Shaping a nanobody against a bacterial pleckstrin homology domain

The target is a bacterial Pleckstrin homology domain-containing protein from Bacillota. Every structure and every shift in binding described here comes from computation, not measurement.

Target sequence: MIDFKDSRFIITDKKSNTNVHKNIQAMLNDEERVVEFYVSEKFPVPSEILFTTKRIIICTYEDPELPIFSFLPYSKFIAFSVKNFNQDELENELELYSYYINKMSFEFPGRYDLSLIAKLIGNAIG

Starting nanobody: EVQLVESGGGVVQPGGSLRLSCVASRITFPLYLMAWYRQTPGNQRDWLATIRFTEIRFYADSVKGRFTVSRDNAKNTVYLQMNSLRPEDTALYYCRDLDDGYWGQGTLVTVSS

Predicted structure:
Amino acid sequence: MIDFKDSRFIITDKKSNTNVHKNIQAMLNDEERVVEFYVSEKFPVPSEILFTTKRIIICTYEDPELPIFSFLPYSKFIAFSVKNFNQDELENELELYSYYINKMSFEFPGRYDLSLIAKLIGNAIG
Amino acid sequence: EVQLVESGGGVVQPGGSLRLSCVASRITFPLYLMAWYRQTPGNQRDWLATIRFTEIRFYADSVKGRFTVSRDNAKNTVYLQMNSLRPEDTALYYCRDLDDGYWGQGTLVTVSS
Repeated sequence: MIDFKDSRFIITDKKSNTNVHKNIQAMLNDEERVVEFYVSEKFPVPSEILFTTKRIIICTYEDPELPIFSFLPYSKFIAFSVKNFNQDELENELELYSYYINKMSFEFPGRYDLSLIAKLIGNAIG
Repeated sequence: EVQLVESGGGVVQPGGSLRLSCVASRITFPLYLMAWYRQTPGNQRDWLATIRFTEIRFYADSVKGRFTVSRDNAKNTVYLQMNSLRPEDTALYYCRDLDDGYWGQGTLVTVSS
């Protein structure tokens, strides 16, 4: 089970948000939608990471048949920072701050535009 | 109900290679968690590899470095590339939908000189 305190996820791929796993779909609220669907192939562990309209859902796979689902509501973070260069050679970054987790960061290939998830998080935090 | 059909089995010499395919039909949702197993007579089916819809892959220690699982989601097909085959790899190979537990009927691989 992953400890989210001072955690860092390195995003390696983005998938279509229309083909979310049925077990995840069953856990979404009625009006909740997946906005972005990312993959971290290795670091810190193989993970599927979904930014929804309300929260971050992280699926971690230490056992391929027994995934762990973690739910991180946007409203429970106190601050965030976004570096959004939108260029292939530069990394984009999202950092989320919470008293409980301290800092959680996501590093993206520069080609990934973070503007939409920044709006979602900003609306939820204030 | 999901229907899984394996193919690509056959007879091969030690050190050779085979590529198995598993085509899924009658699906209403994407198949998220697909796996390969093999079975020798008198034994339980042994897990070999798992691949997720996102292409995150897992392998049994016995096949790491020799076998590669892959998938083509547009074709609803999962593959097992088997290299450096050994006589002990002789078995009936099955694909499985781990989400709902359905099995294919298997494809036979024989490794003999």

The starting design has no reliably predicted position on the target, and it serves as the first running best. Changes are always in the nanobody, and target residues are marked as such. Numbering runs sequentially along each chain, without an antibody numbering scheme.

1. What does Arg52Thr/Glu55Asp do in CDR2? Result: the variant is predicted to bind far better and becomes the running best. The nanobody now settles into a defined position, with Thr52 hydrogen-bonding to target Glu48 and resting against target Tyr61. Asp55 makes no lasting contact. A short hydroxyl side chain may fit where a long arginine cannot, though the two changes are not tested separately.

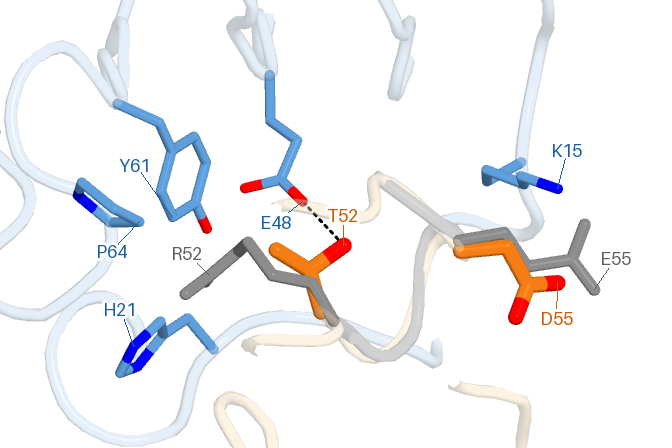
Arg52Thr/Glu55Asp near target Glu48 and Tyr61, with old side chains in gray, new ones in orange and target residues in blue. Throughout, dashed lines are the polar contacts of just the one model drawn; some don't hold up in repeat predictions, and the text doesn't count them.

2. How does Tyr32Ala fare in CDR1? Result: it is predicted to bind worse. Tyr32 lies against target His21 and Glu48 and hydrogen-bonds to the glutamate, while alanine reaches only His21. Thr52 also loses its bond to target Glu48. New hydrogen bonds to target Lys22 and Asn23 apparently cannot make up for the missing ring and hydroxyl.

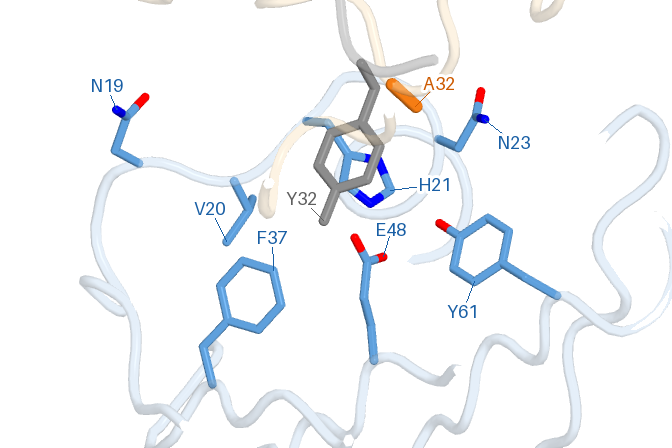
Tyr32Ala with target His21, Glu48 and Tyr61.

3. What about Ile56Ser/Phe58Tyr, both in CDR2? Result: predicted binding is far worse. In the running best, Ile56 touches target Val39 and Glu48, and Phe58 sits against target Pro46, Tyr61 and Pro64. The variant cannot be placed with confidence. Both changes add a hydroxyl to largely nonpolar contacts, and either could be responsible.

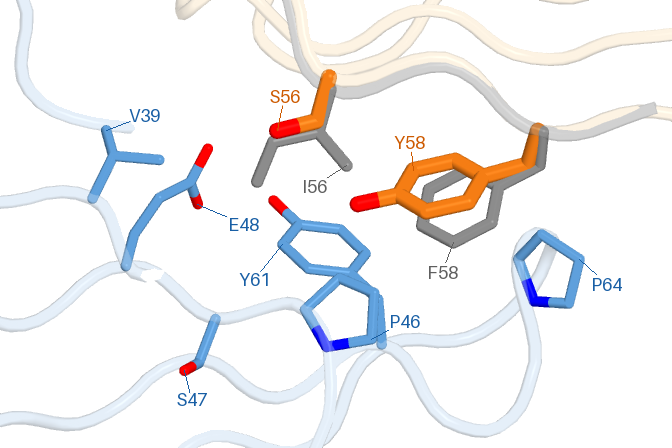
Ile56Ser/Phe58Tyr laid onto the earlier design's pose, near target Val39, Pro46, Tyr61 and Pro64.

4. Where does Tyr32Trp/Thr54Asn lead? Result: this pair is predicted to bind worse. The larger Trp32 adds contacts with target Val20 and Phe37 and a hydrogen bond to target Tyr61. In CDR2, Asn54 keeps threonine's bond to target Glu48 but no longer packs against that residue or target Val39. The lost packing may outweigh the gains, or tryptophan may fit awkwardly.

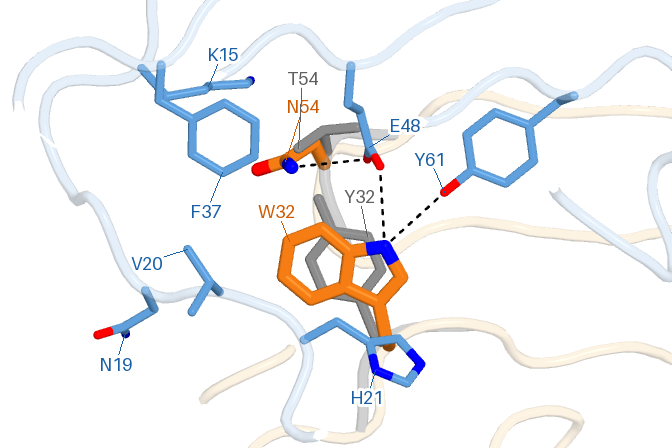
Tyr32Trp/Thr54Asn with target Lys15, His21, Phe37 and Glu48.

5. What is the effect of Thr50Asn in CDR2? Result: the design is predicted to bind far worse. Both residues touch target Pro64 and hydrogen-bond to its backbone, so the contacts do not explain the drop.

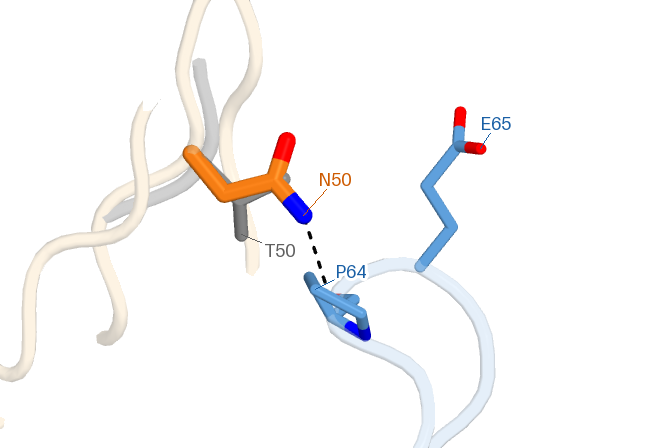
Thr50Asn beside target Pro64 and Glu65.

6. How does Thr54Tyr/Phe58Val compare? Result: predicted binding is about the same, so the running best stands. Tyr54 gives up target Val39 and the bond to Glu48, but reaches target His21 and Ile24 and hydrogen-bonds to the backbone of Asn19 and His21. The smaller Val58 keeps target Pro46 and Pro64 but loses Tyr61. Elsewhere, CDR1 gains contacts and Asp100 loses its salt bridge to target Lys22. Gains and losses may cancel.

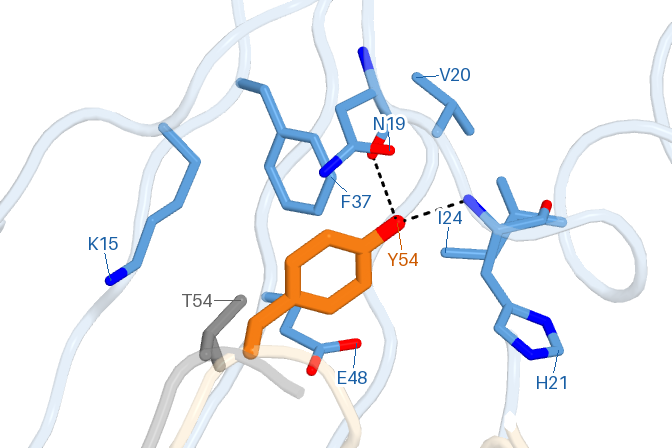
Thr54Tyr with target Asn19, His21, Ile24 and Phe37.

7. What happens with Asp99Asn/Asp100Thr in CDR3? Result: binding is predicted to be essentially unchanged, and the variant is not kept. Position 99 only grazes the target, before and after. Thr100 cannot form aspartate's salt bridge to target Lys22, while CDR1 picks up contacts with target His21 and Asn23. The bridge seems dispensable, perhaps because water competes for charged groups at the edge of an interface.

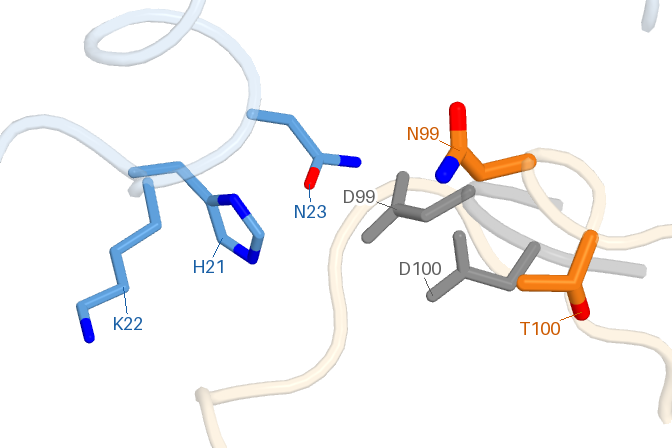
Asp99Asn/Asp100Thr near target His21, Lys22 and Asn23.

8. What comes of Phe29Gln/Thr54Met? Result: the variant is predicted to bind better and takes over as the running best. In CDR1, Gln29 leans on target Lys22 just as phenylalanine does. Met54 keeps threonine's contacts with target Lys15, Phe37, Val39 and Glu48, adds Tyr38, and bonds to Glu48 through its backbone. Tyr32 gains a hydrogen bond to the backbone of target Val20. Flexible, nonpolar methionine plausibly molds to the target's strands, although Gln29 may share the credit.

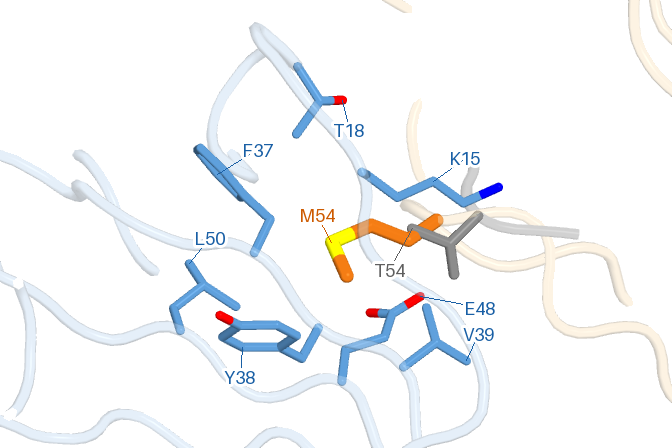
Thr54Met with target Lys15, Phe37, Tyr38, Val39 and Glu48.

9. How does Tyr32Val/Ile56Ser perform? Result: it is predicted to bind far worse. Tyr32 spans the target loop from Asn19 to Lys22, whereas valine touches only His21. Ser56 trades isoleucine's packing against target Val39, Pro46, Ser47 and Glu48 for a hydrogen bond to Glu48, and Met54 loses its own bond there. Shrinking both side chains probably leaves too much surface uncovered.

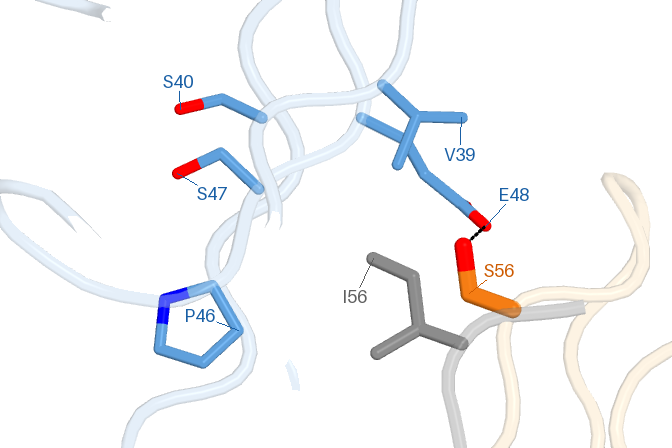
Ile56Ser with target Val39, Pro46, Ser47 and Glu48.

10. What does Phe58Leu do? Result: the design is predicted to bind better, making it the new running best. Leucine meets the same target residues as phenylalanine: Pro46, Tyr61 and Pro64. Elsewhere, Asp99 gains contact with target His21, and Thr50 stops packing against target Pro64. These shifts offer no clear explanation, though leucine may fit among the rings more comfortably while still reaching the tyrosine that valine misses.

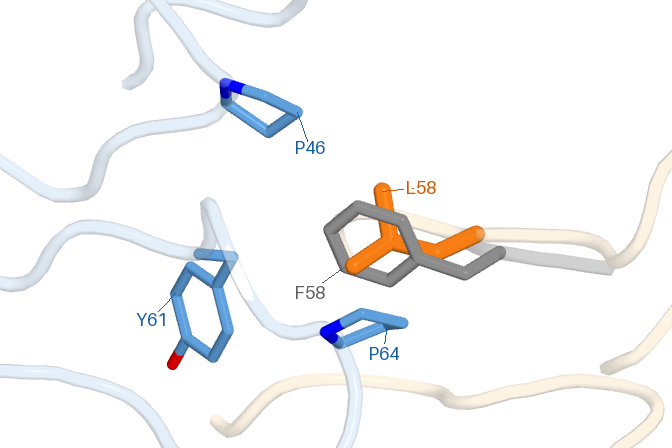
Phe58Leu with target Pro46, Tyr61 and Pro64.

11. What follows from Thr50Val/Phe53Tyr in CDR2? Result: predicted binding is far worse. Valine has threonine's shape but no hydroxyl, and it touches target Pro64 without bonding to its backbone. Phe53 contacts target His21, Ile24, Glu48 and Cys59, but tyrosine loses the nonpolar Ile24 and Cys59. Leu98 also slips off target Glu65. The hydroxyl removed and the hydroxyl added could each be costly.

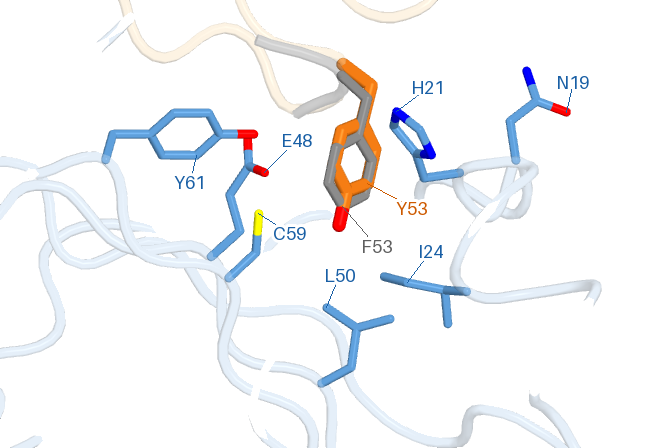
Phe53Tyr with target His21, Ile24, Glu48 and Cys59.

12. And Tyr32Phe/Asp55Leu? Result: this variant is predicted to bind far worse. Phe32 stays on the target loop but loses the bond to the Val20 backbone and the contact with Lys22. Position 55 only brushes the target with either side chain. Phe53 also loses target His21, Ile24 and Glu48. Tyrosine's hydroxyl may help hold this region in place, but a nonpolar leucine with little to cover could also hurt.

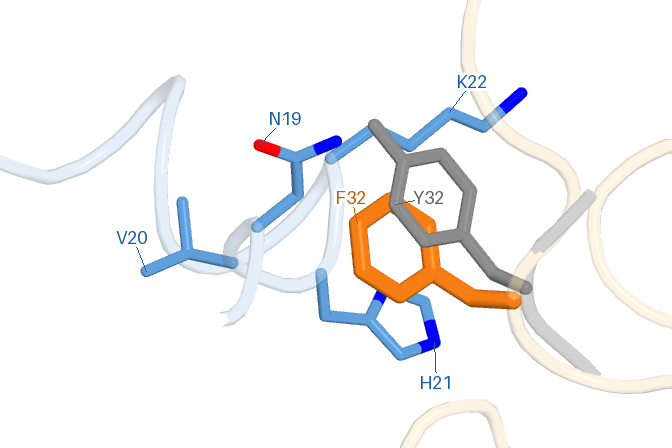
Tyr32Phe with target Asn19, Val20, His21 and Lys22.

13. What is the outcome of Phe53Tyr/Met54Tyr? Result: the pair is predicted to bind worse. Tyr53 keeps only target His21. Tyr54 takes up target His21 and Ile24, leaving methionine's contacts with Lys15, Thr18, Tyr38 and Val39. Tyr32 gains hydrogen bonds to target Glu48 and Tyr61 but loses packing on the target loop. The two new rings may be competing for the same space.

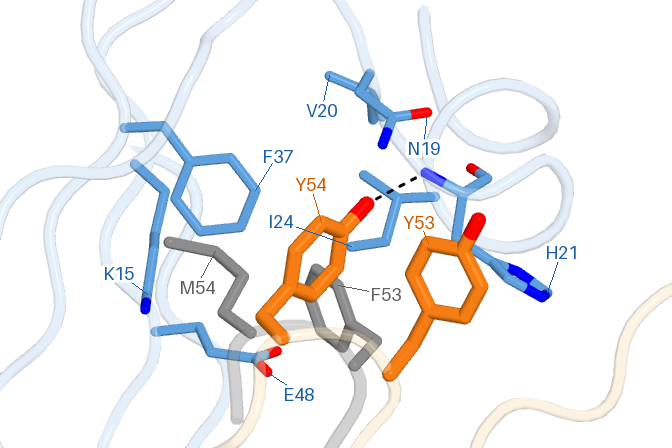
Phe53Tyr/Met54Tyr with target His21, Ile24, Phe37 and Glu48.

14. How does Gln29Asp/Met54Tyr turn out? Result: predicted binding is worse. Asp29 adds a salt bridge to target Lys22. Tyr54 again turns toward target His21 and Ile24, giving up Thr18, Tyr38 and Val39, and the CDR1 contacts rearrange. Tyrosine may be a fair substitute for threonine at 54 yet fall short of methionine, though the effect of Asp29 cannot be separated out.

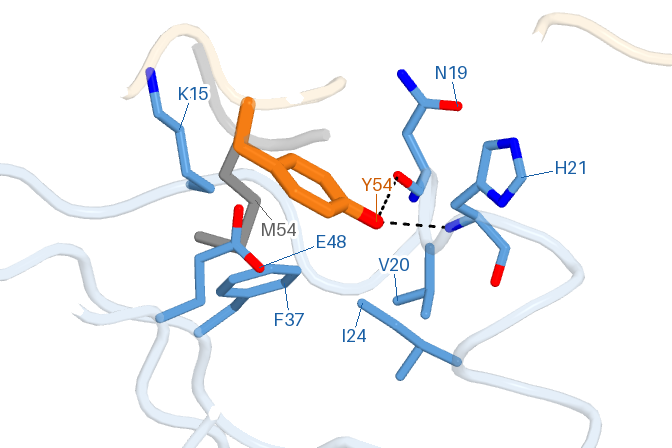
Met54Tyr with target Lys15, His21, Ile24 and Phe37.

15. What does Phe53His bring? Result: it is predicted to bind worse. Histidine abandons target His21, Ile24, Glu48 and Cys59 for target Asn19, bonding to its backbone. Asp55 gains a salt bridge to target Lys15, yet the design still falls behind. This single change suggests that the site prefers a nonpolar ring, in line with both Tyr53 variants.

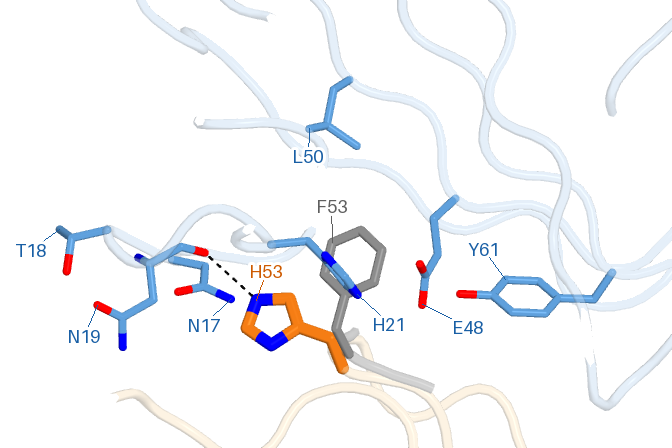
Phe53His with target Asn19, His21 and Glu48.

16. What about Tyr32Leu/Leu98Val? Result: the design is predicted to bind far worse. Leu32 touches only target Asn19, losing tyrosine's packing and hydrogen bond along the loop. In CDR3, the shorter Val98 hardly reaches target Glu65, which leucine rests against. Thr50 also loses its bond to target Pro64. Both sides of the interface appear to loosen, and neither change can be singled out.

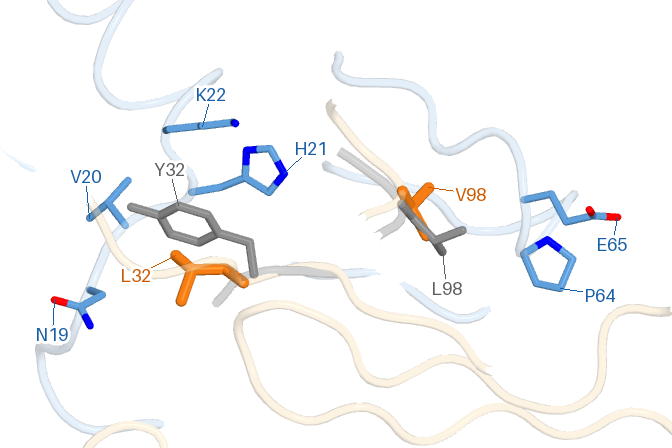
Tyr32Leu/Leu98Val with target Asn19, His21, Pro64 and Glu65.

The best design overall is variant 10, which carries Phe29Gln/Arg52Thr/Thr54Met/Glu55Asp/Phe58Leu. It has a confidently modelled interface and is predicted to bind far better than the start.

Final nanobody: EVQLVESGGGVVQPGGSLRLSCVASRITQPLYLMAWYRQTPGNQRDWLATITFMDIRLYADSVKGRFTVSRDNAKNTVYLQMNSLRPEDTALYYCRDLDDGYWGQGTLVTVSS

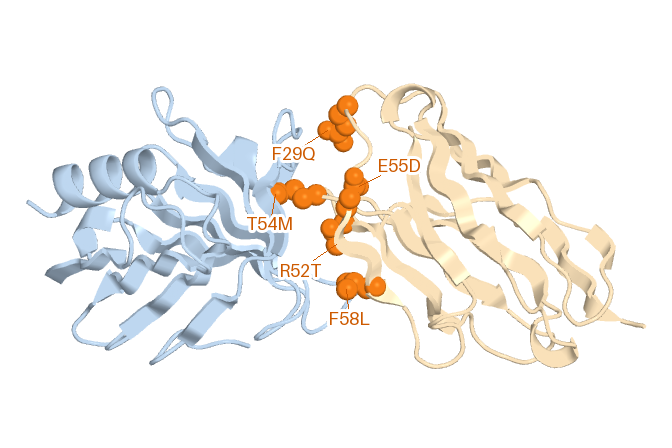
The whole final complex, with the target in pale blue, the nanobody in pale orange and side chains that differ from the start as orange spheres.

So what does this target want? The predictions favor an interface built around CDR2, with small hydroxyl side chains for the polar contacts: Thr50 to the backbone of target Pro64, and Thr52 to target Glu48. The rest of that hold is nonpolar, with Phe53 against target Ile24 and Cys59, Met54 across target Phe37 to Val39, Ile56 by target Val39 and Pro46, and Leu58 among target Pro46, Tyr61 and Pro64. In CDR1 they favor tyrosine at 32, offering both a ring and a hydrogen bond to the target loop around His21. Framework residues Tyr37 and Trp47 join Leu98 at target Glu65, though the framework pair is untested.

The predictions argue against replacing Tyr32 or Thr50, and against more polar rings at 53. Serine at 56 and tyrosine in place of Met54 also look unfavorable, although both appear only alongside other changes. Positions 99 and 100 seem tolerant, and extra salt bridges or hydrogen bonds do not rescue the variants that give up core packing.